# Mutating a nanobody against the chaperone ShcF

The target is ShcF, a type III chaperone protein from Pseudomonas.

Target sequence: MKTNFDRWVDALIARYKLPTPPGKQFEDEVYRFMVNDDIPVKIYGERDGCIYLHSTLGAYQDKYEGFSRELLQANDFSLKKTCLILGLDNQYNLILHARLLPADIEGAQGVASFEHFIDSSSAIKNHFNLK

Starting nanobody, numbered sequentially along the chain: EVQLVESGGGLVQAGESLRLSCAASGSVSGISSYGWYRQPPGKQREGVAAIGDRNITQYAESVKGRFAISKANAKNTVYLQMNSLRPEDTAVYYCKVWDDKQPYWGQGTQVTVSS

The predicted pose of the binder on its target:
């Protein structure tokens, strides 16, 4: 039986006119996309119904005084926004990630949630000139 | 109907690069999604790379980081840049497109990678 995550993947594949990814395993609840050869996106579905998006945006380097403050300000709280989190992994890569509720991936909202994530990733990469 | 012509195959040594092209002609209006597939000797056809709307791409794990798919919608053409080629990449490579109704396949181009 298809889960909400599986239906979401099907909707994304259909929206972007892609083939079903070959060789997917149930224990591998991770799908990977590359947007414009620039933005790697992973989506995860967990058994508890949690859904996650993740993208590596580029290597962190201190560019000027206040740079880290600007990065933290990008995480500004908003009741109107999908909760996107800009972070730093232990290899000093900037990452964007989000946890989605089941309602965020249903129907037309599912495609909109994915598009918001990739648009935000692109905007952050451009704003901070990340490679 | 849609006709597809692959080009760019050939014989190369391991570590070298090739660039495949596939041009679509005929009733090509609205085509924006392309795929590359390959059939190694004695094996079933397998997916290699795909590119769809918003230039979203997918790659087989065996070619990630080495191959890059791209497209030129104005020319109705898809490309596959193949770097760091290995003998196991030896196969007939096929392009695939689809319109809203059905997929179309090319005739294939042979890629042979010698050690």
């Amino acid at each position: 039986m298809k889960t909400n995550f599986d239906r979401w993947v099907d909707a994304l594949i259909a929206r972007y006119k892609l083939p079903t990814p070959p060789g997917k395993q149930f224990e591998d609840e991770v799908y990977r996309f590359m947007v414009n050869d620039d933005i790697p996106v992973k989506i995860y579905g967990e058994r508890d119904g949690c859904i996650y998006l993740h993208s590596t945006l580029g290597a962190y380097q201190d560019k000027y005084e206040g740079f880290s403050r600007e990065l933290l300000q990008a995480n500004d709280f908003s009741l109107k926004k999908t909760c996107l989190i800009l972070g730093l992994d232990n290899q000093y890569n900037l990452i964007l990630h989000a946890r989605l509720l089941p309602a965020d991936i249903e129907g037309a909202q599912g495609v909109a949630s994915f598009e918001h994530f990739i648009d935000s990733s692109s905007a952050i990469k451009n704003h901070f000139n990340l490679k | 109907e849609v006709q597809l012509v692959e080009s760019g195959g050939g014989l190369v040594q391991a570590g070298e690069s090739l660039r495949l092209s596939c041009a679509a002609s005929g009733s090509v209006s609205g085509i924006s999604s392309y795929g590359w597939y390959r059939q190694p000797p004695g094996k079933q056809r397998e997916g290699v790379a795909a590119i769809g709307d918003r230039n979203i791409t997918q790659y087989a794990e065996s070619v990630k980081g080495r191959f890059a798919i791209s497209k030129a919608n104005a020319k109705n053409t898809v490309y596959l840049q193949m770097n760091s080629l290995r003998p196991e990449d030896t196969a007939v490579y096929y392009c695939k497109v689809w319109d809203d109704k059905q997929p179309y396949w090319g005739q294939g181009t042979q890629v042979t990678v010698s050690s």

Every structure here, and every verdict on whether a mutation helps, hurts or leaves binding alone, comes from computation rather than measurement.

## Arginine 54 to isoleucine

Changing arginine 54 to isoleucine, in the binder's CDR2 loop, sends computed binding sharply down. The arginine rests against the target's Tyr16 and Ile118 and forms salt bridges with its Glu115 and Asp119. The mutant cannot be placed reliably on the target, plausibly because a short, neutral side chain has nothing to offer those acidic residues.

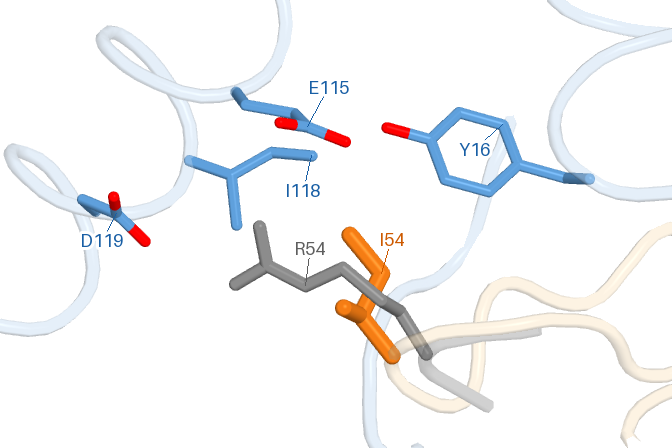
Arginine 54 to isoleucine, with the old side chain in gray, the new one in orange, and target residues Tyr16, Glu115, Ile118 and Asp119 in blue. Each close-up shows one of several predicted models, with close polar atoms joined by dashes; some don't hold up in repeat predictions, and the text doesn't count them.

## Aspartate 53 to leucine

Next door in CDR2, aspartate 53 to leucine is disfavored by the calculation. Leucine keeps the backbone hydrogen bond to target Tyr16 and still lies against Tyr16 and Lys17, but it cannot make the aspartate's salt bridge with target Arg15. A new bridge from binder Asp100 to target Lys17 apparently does not compensate.

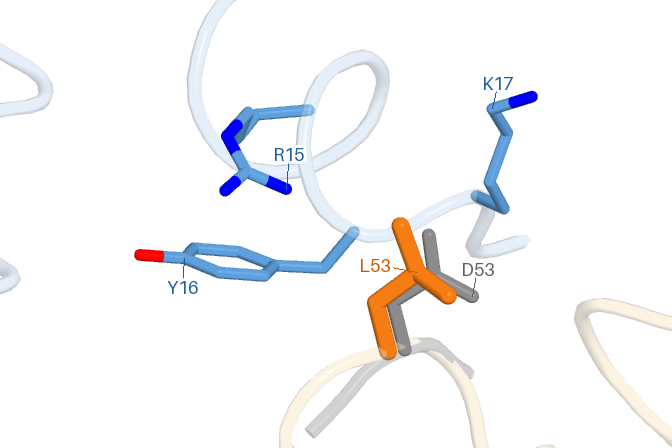
Aspartate 53 to leucine, beside target Arg15, Tyr16 and Lys17.

## Isoleucine 56 to tyrosine

Isoleucine 56 to tyrosine, also in CDR2, is predicted to destabilize the complex severely. The isoleucine nestles in a hydrophobic patch formed by the target's Tyr16, Leu18, Phe33 and Val35. With tyrosine, no dependable binding arrangement emerges. Its long ring and polar tip are probably more than this spot can hold.

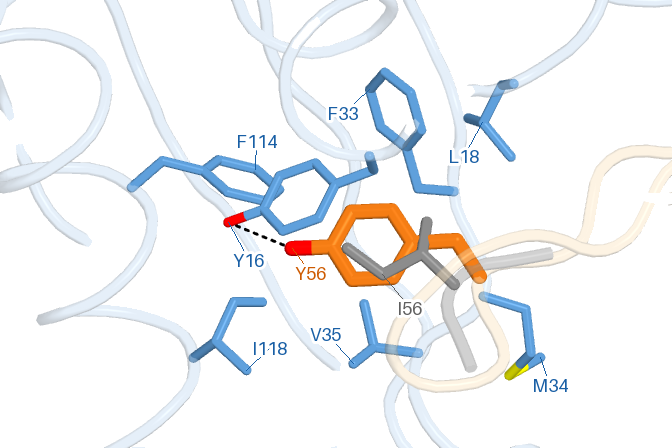
Isoleucine 56 to tyrosine, among target residues including Tyr16, Leu18, Phe33 and Val35.

## Arginine 54 to tyrosine

The arginine 54 to tyrosine mutant is far inferior by the score. An aromatic ring could in principle imitate the arginine's packing against target Tyr16 and Ile118, but it brings no positive charge for Glu115 and Asp119. That is the likely problem, although the modelled complex is too uncertain to inspect.

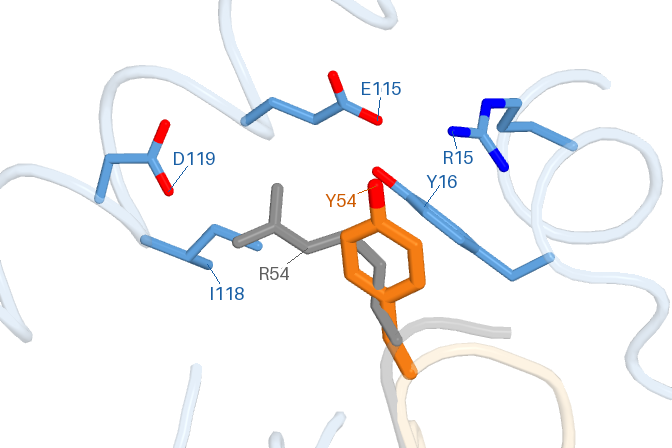
Arginine 54 to tyrosine, with target Arg15, Tyr16, Glu115, Ile118 and Asp119.

## Glutamine 58 to tryptophan

With glutamine 58 to tryptophan in CDR2, computed binding goes up by a wide margin. Glutamine leans only on target Phe33. Tryptophan keeps that contact, spreads across the target's Leu18, Pro19, Thr20, Pro21 and Pro22, and hydrogen-bonds to the Pro19 backbone. Prolines sit well against aromatic rings, which may explain much of the gain.

Elsewhere, binder Asp100 gains a salt bridge to target Lys17, while binder Asp53 loses its bridge to target Arg15. This mutant replaces the starting sequence as the working design.

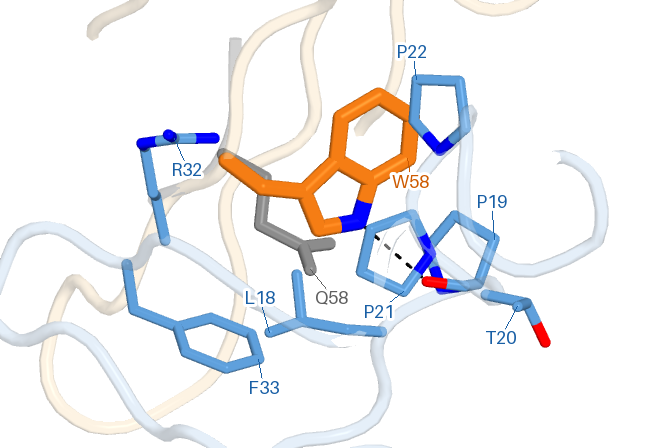
Glutamine 58 to tryptophan, alongside target Leu18 through Pro22, Arg32 and Phe33.

## Alanine 50 to tryptophan

The calculation strongly disfavors alanine 50 to tryptophan. This CDR2 alanine tucks its methyl group against target Pro19, and the mutant has no trustworthy docked position. Where so small a side chain already reaches the target, a large ring probably holds the partners apart.

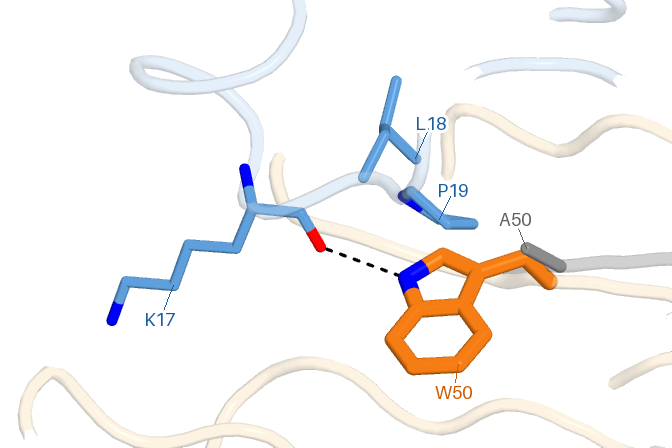
Alanine 50 to tryptophan, near target Lys17, Leu18 and Pro19.

## Tryptophan 58 to asparagine

Computed binding drops steeply on changing tryptophan 58 to asparagine. The tryptophan covers the target from Leu18 to Pro22 and reaches Phe33, whereas the mutant yields no convincing complex. Asparagine can donate a hydrogen bond too, so the missing ingredient is more likely nonpolar surface.

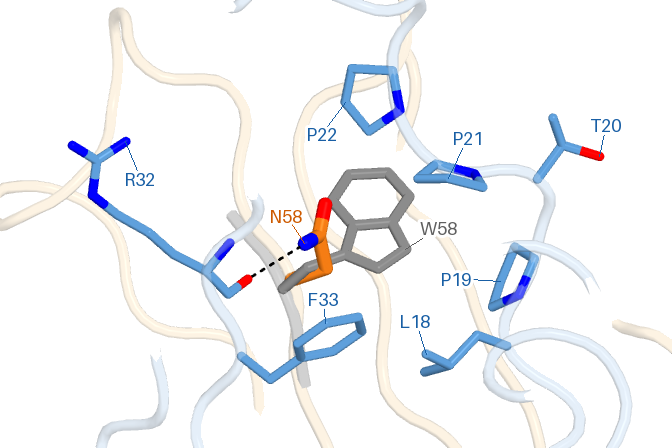
Tryptophan 58 to asparagine, with target Leu18 through Pro22, Arg32 and Phe33.

## Glycine 52 to leucine

Glycine 52 to leucine in CDR2 is predicted to be highly destabilizing. The glycine only grazes target Tyr16, Lys17 and Leu18. Leucine makes real contact with Leu18, but binder Ser33 loses both its hydrogen bond and its packing with target Lys17, and binder Asp53 loses its backbone bond to target Tyr16.

Asp53 does regain its bridge to target Arg15, while binder Arg54 presses on target Glu115 and comes close to the like-charged Arg15. The added bulk seems to push its neighbors out of position.

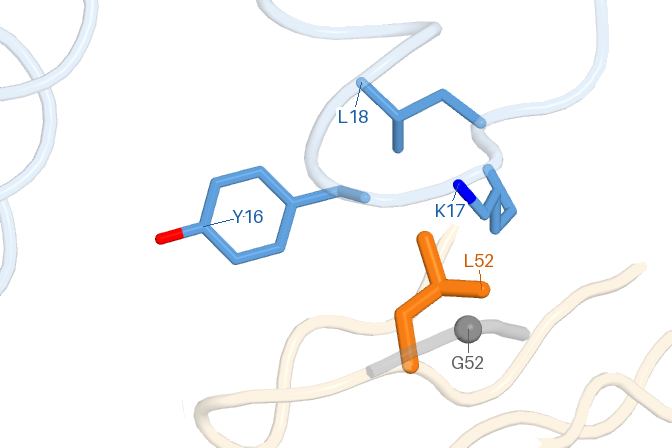
Glycine 52 to leucine, facing target Tyr16, Lys17 and Leu18.

## Threonine 57 to tyrosine

Mutating threonine 57 to tyrosine in CDR2 gives a design that is inferior by the score. The backbone hydrogen bond to Met34, on a target strand, survives, and the tyrosine adds packing against target Met34 and Asp37 plus a hydrogen bond to the Asp37 backbone. However, binder Ser33 stops packing against target Lys17 and binder Trp58 leaves target Phe33. Those losses may outweigh the local gains.

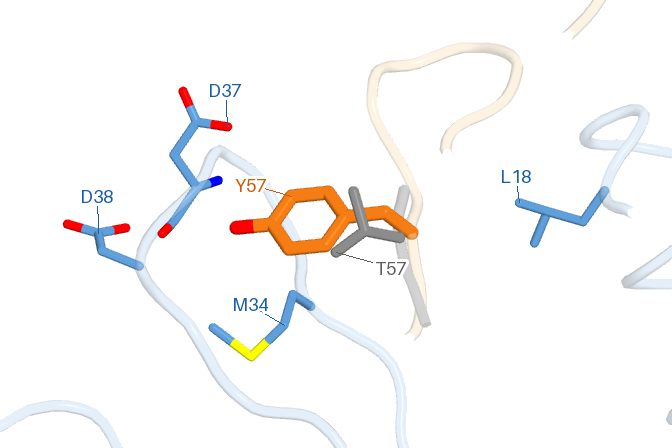
Threonine 57 to tyrosine, with target Leu18, Met34, Asp37 and Asp38.

## Isoleucine 51 to tryptophan

Isoleucine 51 to tryptophan leaves computed binding about level. This CDR2 isoleucine merely brushes target Leu18, and even tryptophan only skims Lys17, Leu18 and Pro19. Binder Trp58 gives up its contact with Leu18 at no evident cost. The working design keeps isoleucine.

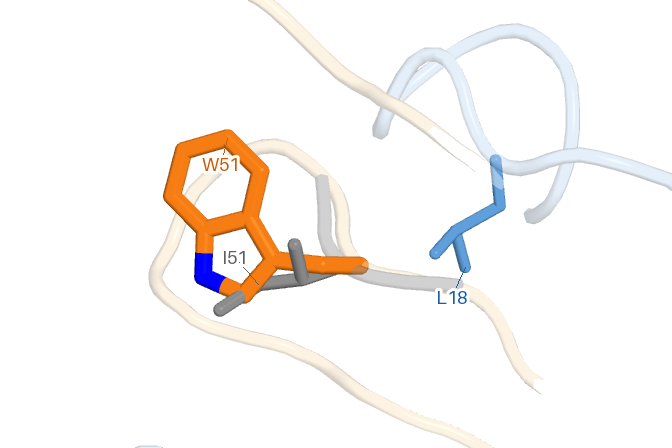
Isoleucine 51 to tryptophan, near target Leu18.

## Arginine 54 to histidine

Arginine 54 to histidine is heavily disfavored by the calculation. In the working design, the arginine lies against target Tyr16 and Ile118 and pairs with Asp119. Histidine retains Tyr16 and hydrogen-bonds to target Arg15, but lets go of Ile118 and Asp119. Meanwhile, binder Thr57 gains a hydrogen bond to the target's Met34 backbone, and binder Trp58 loses target Phe33. Short and mostly neutral, histidine points to the same need for reach and charge as the earlier substitutions here.

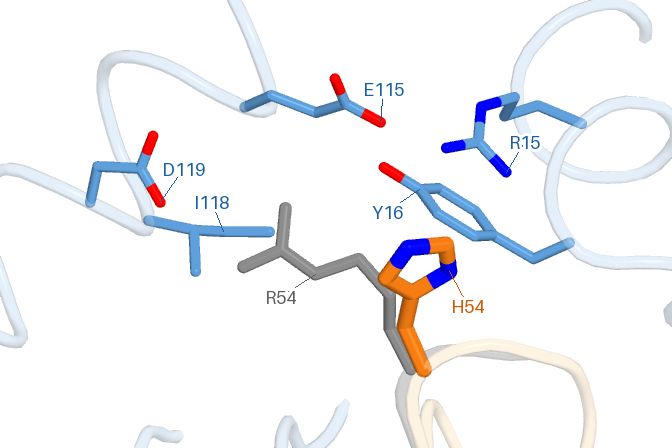
Arginine 54 to histidine, amid target Arg15, Tyr16, Glu115, Ile118 and Asp119.

## Serine 33 to tryptophan

In CDR1, serine 33 to tryptophan brings computed binding down. Serine touches target Lys17 and hydrogen-bonds to its backbone. Tryptophan trades that bond for broader contact with Lys17, Leu18 and Pro19. In the binder's CDR3, Trp98 parts from target Pro19 and Asp100 loses its salt bridge to target Lys17. The ring appears to sacrifice a useful bond while competing for surface that is already covered.

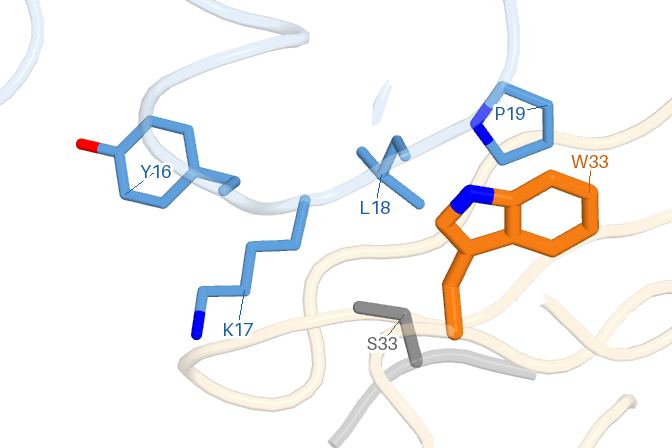
Serine 33 to tryptophan, beside target Tyr16 through Pro19.

## Tryptophan 58 to lysine

Tryptophan 58 to lysine is expected to destabilize the complex greatly. In place of the tryptophan's broad packing and its bond to the target's Pro19 backbone, the prediction offers no credible binding mode. A flexible, charged side chain is presumably a poor partner for this largely nonpolar surface.

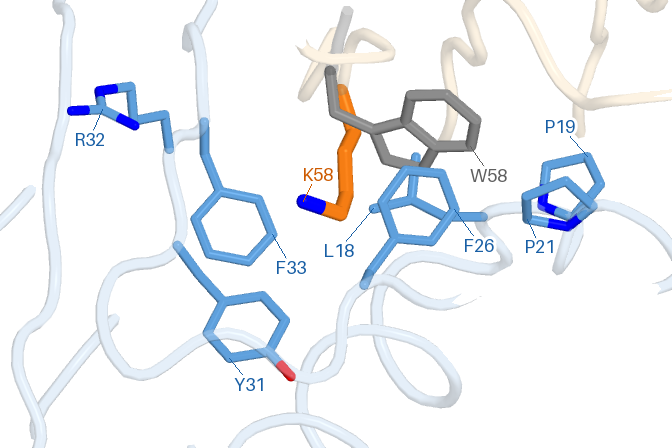
Tryptophan 58 to lysine, with target residues including Leu18, Pro19, Pro21, Arg32 and Phe33.

## Threonine 57 to serine

The calculation favors threonine 57 to serine. Serine preserves the backbone pairing with target Met34 and adds another hydrogen bond to that residue's backbone. Shedding a methyl group may let the hydroxyl settle more comfortably against the strand.

Binder Ser33 no longer packs against target Lys17, binder Asp100 loses its bridge to that lysine, and binder Trp58 leaves target Phe33. The same packing losses accompany tyrosine at position 57, so they are unlikely to explain that mutant's decline on their own. Ser57 joins Trp58 in the working design.

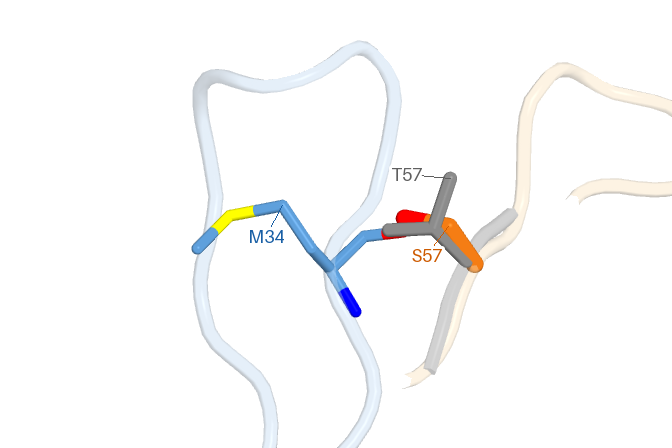
Threonine 57 to serine, next to target Met34.

## Isoleucine 51 to valine

By the score, isoleucine 51 to valine is roughly a tie with the working design. Either side chain makes only glancing contact with target Leu18, and the return of the salt bridge between binder Asp100 and target Lys17 brings no clear benefit. With larger and smaller residues both tolerated, position 51 seems peripheral to the interface. Isoleucine stays.

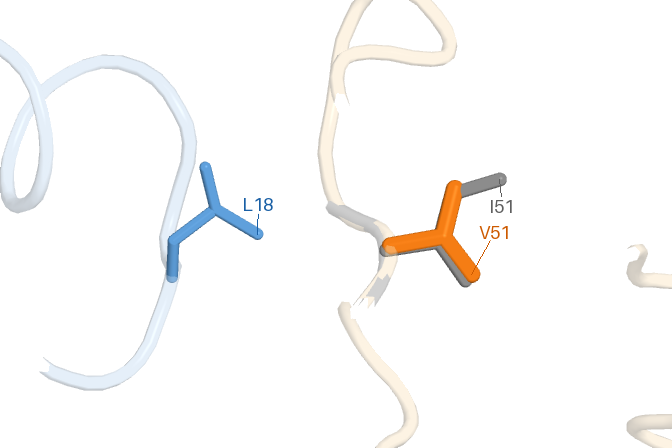
Isoleucine 51 to valine, with target Leu18.

## Serine 32 to lysine

Computed binding is essentially unchanged by serine 32 to lysine in CDR1. Both residues rest against target Lys17, and the mutation puts a positive charge near that lysine's own. Perhaps the flexible side chains and surrounding water soften the repulsion. The mutation is not carried forward.

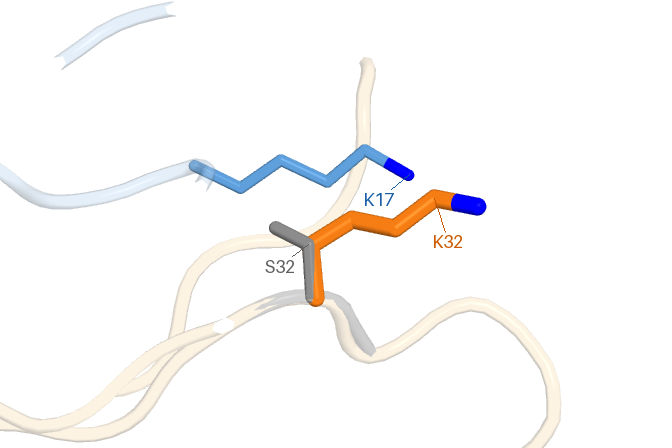
Serine 32 to lysine, beside target Lys17.

## Tryptophan 58 to valine

Tryptophan 58 to valine is predicted to leave the complex about as stable as before. Valine gives up the packing along target Pro19 to Pro22 and the bond to the Pro19 backbone, settling on target Phe33 instead. Binder Asn55 also loses a hydrogen bond to target Asn36.

The contacts do not readily explain the tie. Since glutamine, asparagine and lysine all fare much worse than tryptophan, hydrophobic character may matter more than size, though only valine is tested alongside Ser57. The working design retains tryptophan.

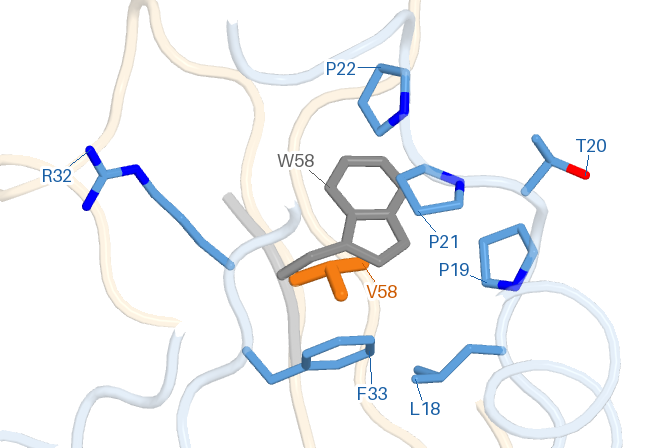
Tryptophan 58 to valine, alongside target Leu18 through Pro22, Arg32 and Phe33.

## Serine 33 to threonine

Serine 33 to threonine is superior by the score. In the working design, this CDR1 serine hydrogen-bonds to the backbone of target Lys17 without packing against the residue. Threonine keeps the bond and restores the packing, probably through its extra methyl group. Unlike tryptophan, it adds surface while preserving the hydroxyl, and it enters the working design.

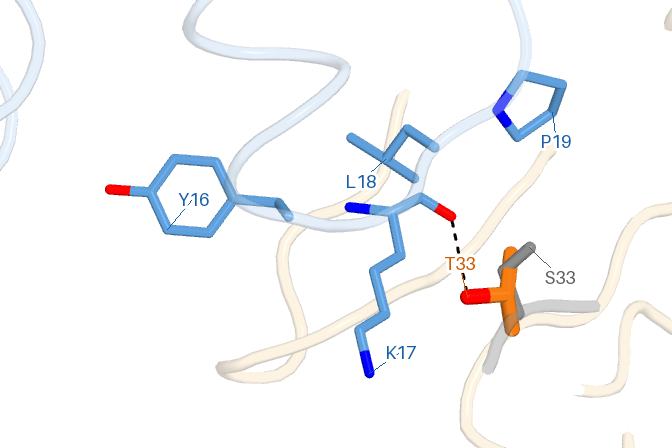
Serine 33 to threonine, with target Tyr16 through Pro19.

## The resulting design

The best design combines serine 33 to threonine, threonine 57 to serine and glutamine 58 to tryptophan. Its computed binding is far above that of the starting nanobody, and its interface is predicted with confidence.

Final sequence: EVQLVESGGGLVQAGESLRLSCAASGSVSGISTYGWYRQPPGKQREGVAAIGDRNISWYAESVKGRFAISKANAKNTVYLQMNSLRPEDTAVYYCKVWDDKQPYWGQGTQVTVSS

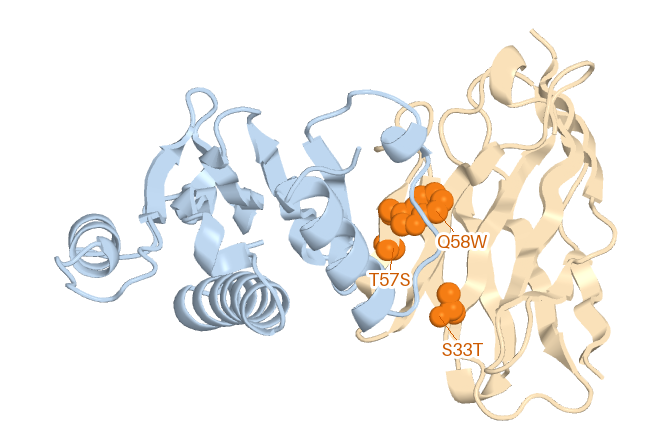
The whole final complex, with the target in pale blue, the binder in pale orange and the side chains that differ from the start as orange spheres.

## What ShcF wants from a binder

The predictions favor an interface carried mainly by CDR2. Binder position 54 calls for arginine, whose length and charge suit the target's Glu115 and Asp119. At position 56, isoleucine fits the hydrophobic patch around target Tyr16, Phe33 and Val35. Position 58 does best with a nonpolar residue: tryptophan along the target's proline-rich stretch or, about equally in the presence of Ser57, valine against Phe33.

Around these anchors, the calculations prefer small polar residues that bond to the target's backbone. Binder Thr33 pairs with target Lys17, binder Asp53 with target Tyr16, and binder Ser57 with target Met34. The binder's Asn55 and Trp98 also contact the target, at Asn36 and Pro19 respectively, but no mutant tests them directly.

The predictions argue against bulk at binder positions 33, 50, 52, 56 and 57, against removing the charge at 53 or 54, and against polar or charged side chains at 58. Changes at 32 and 51 make little computed difference. Where the binder already sits close to ShcF, they favor adjustments as small as a methyl group over large new side chains.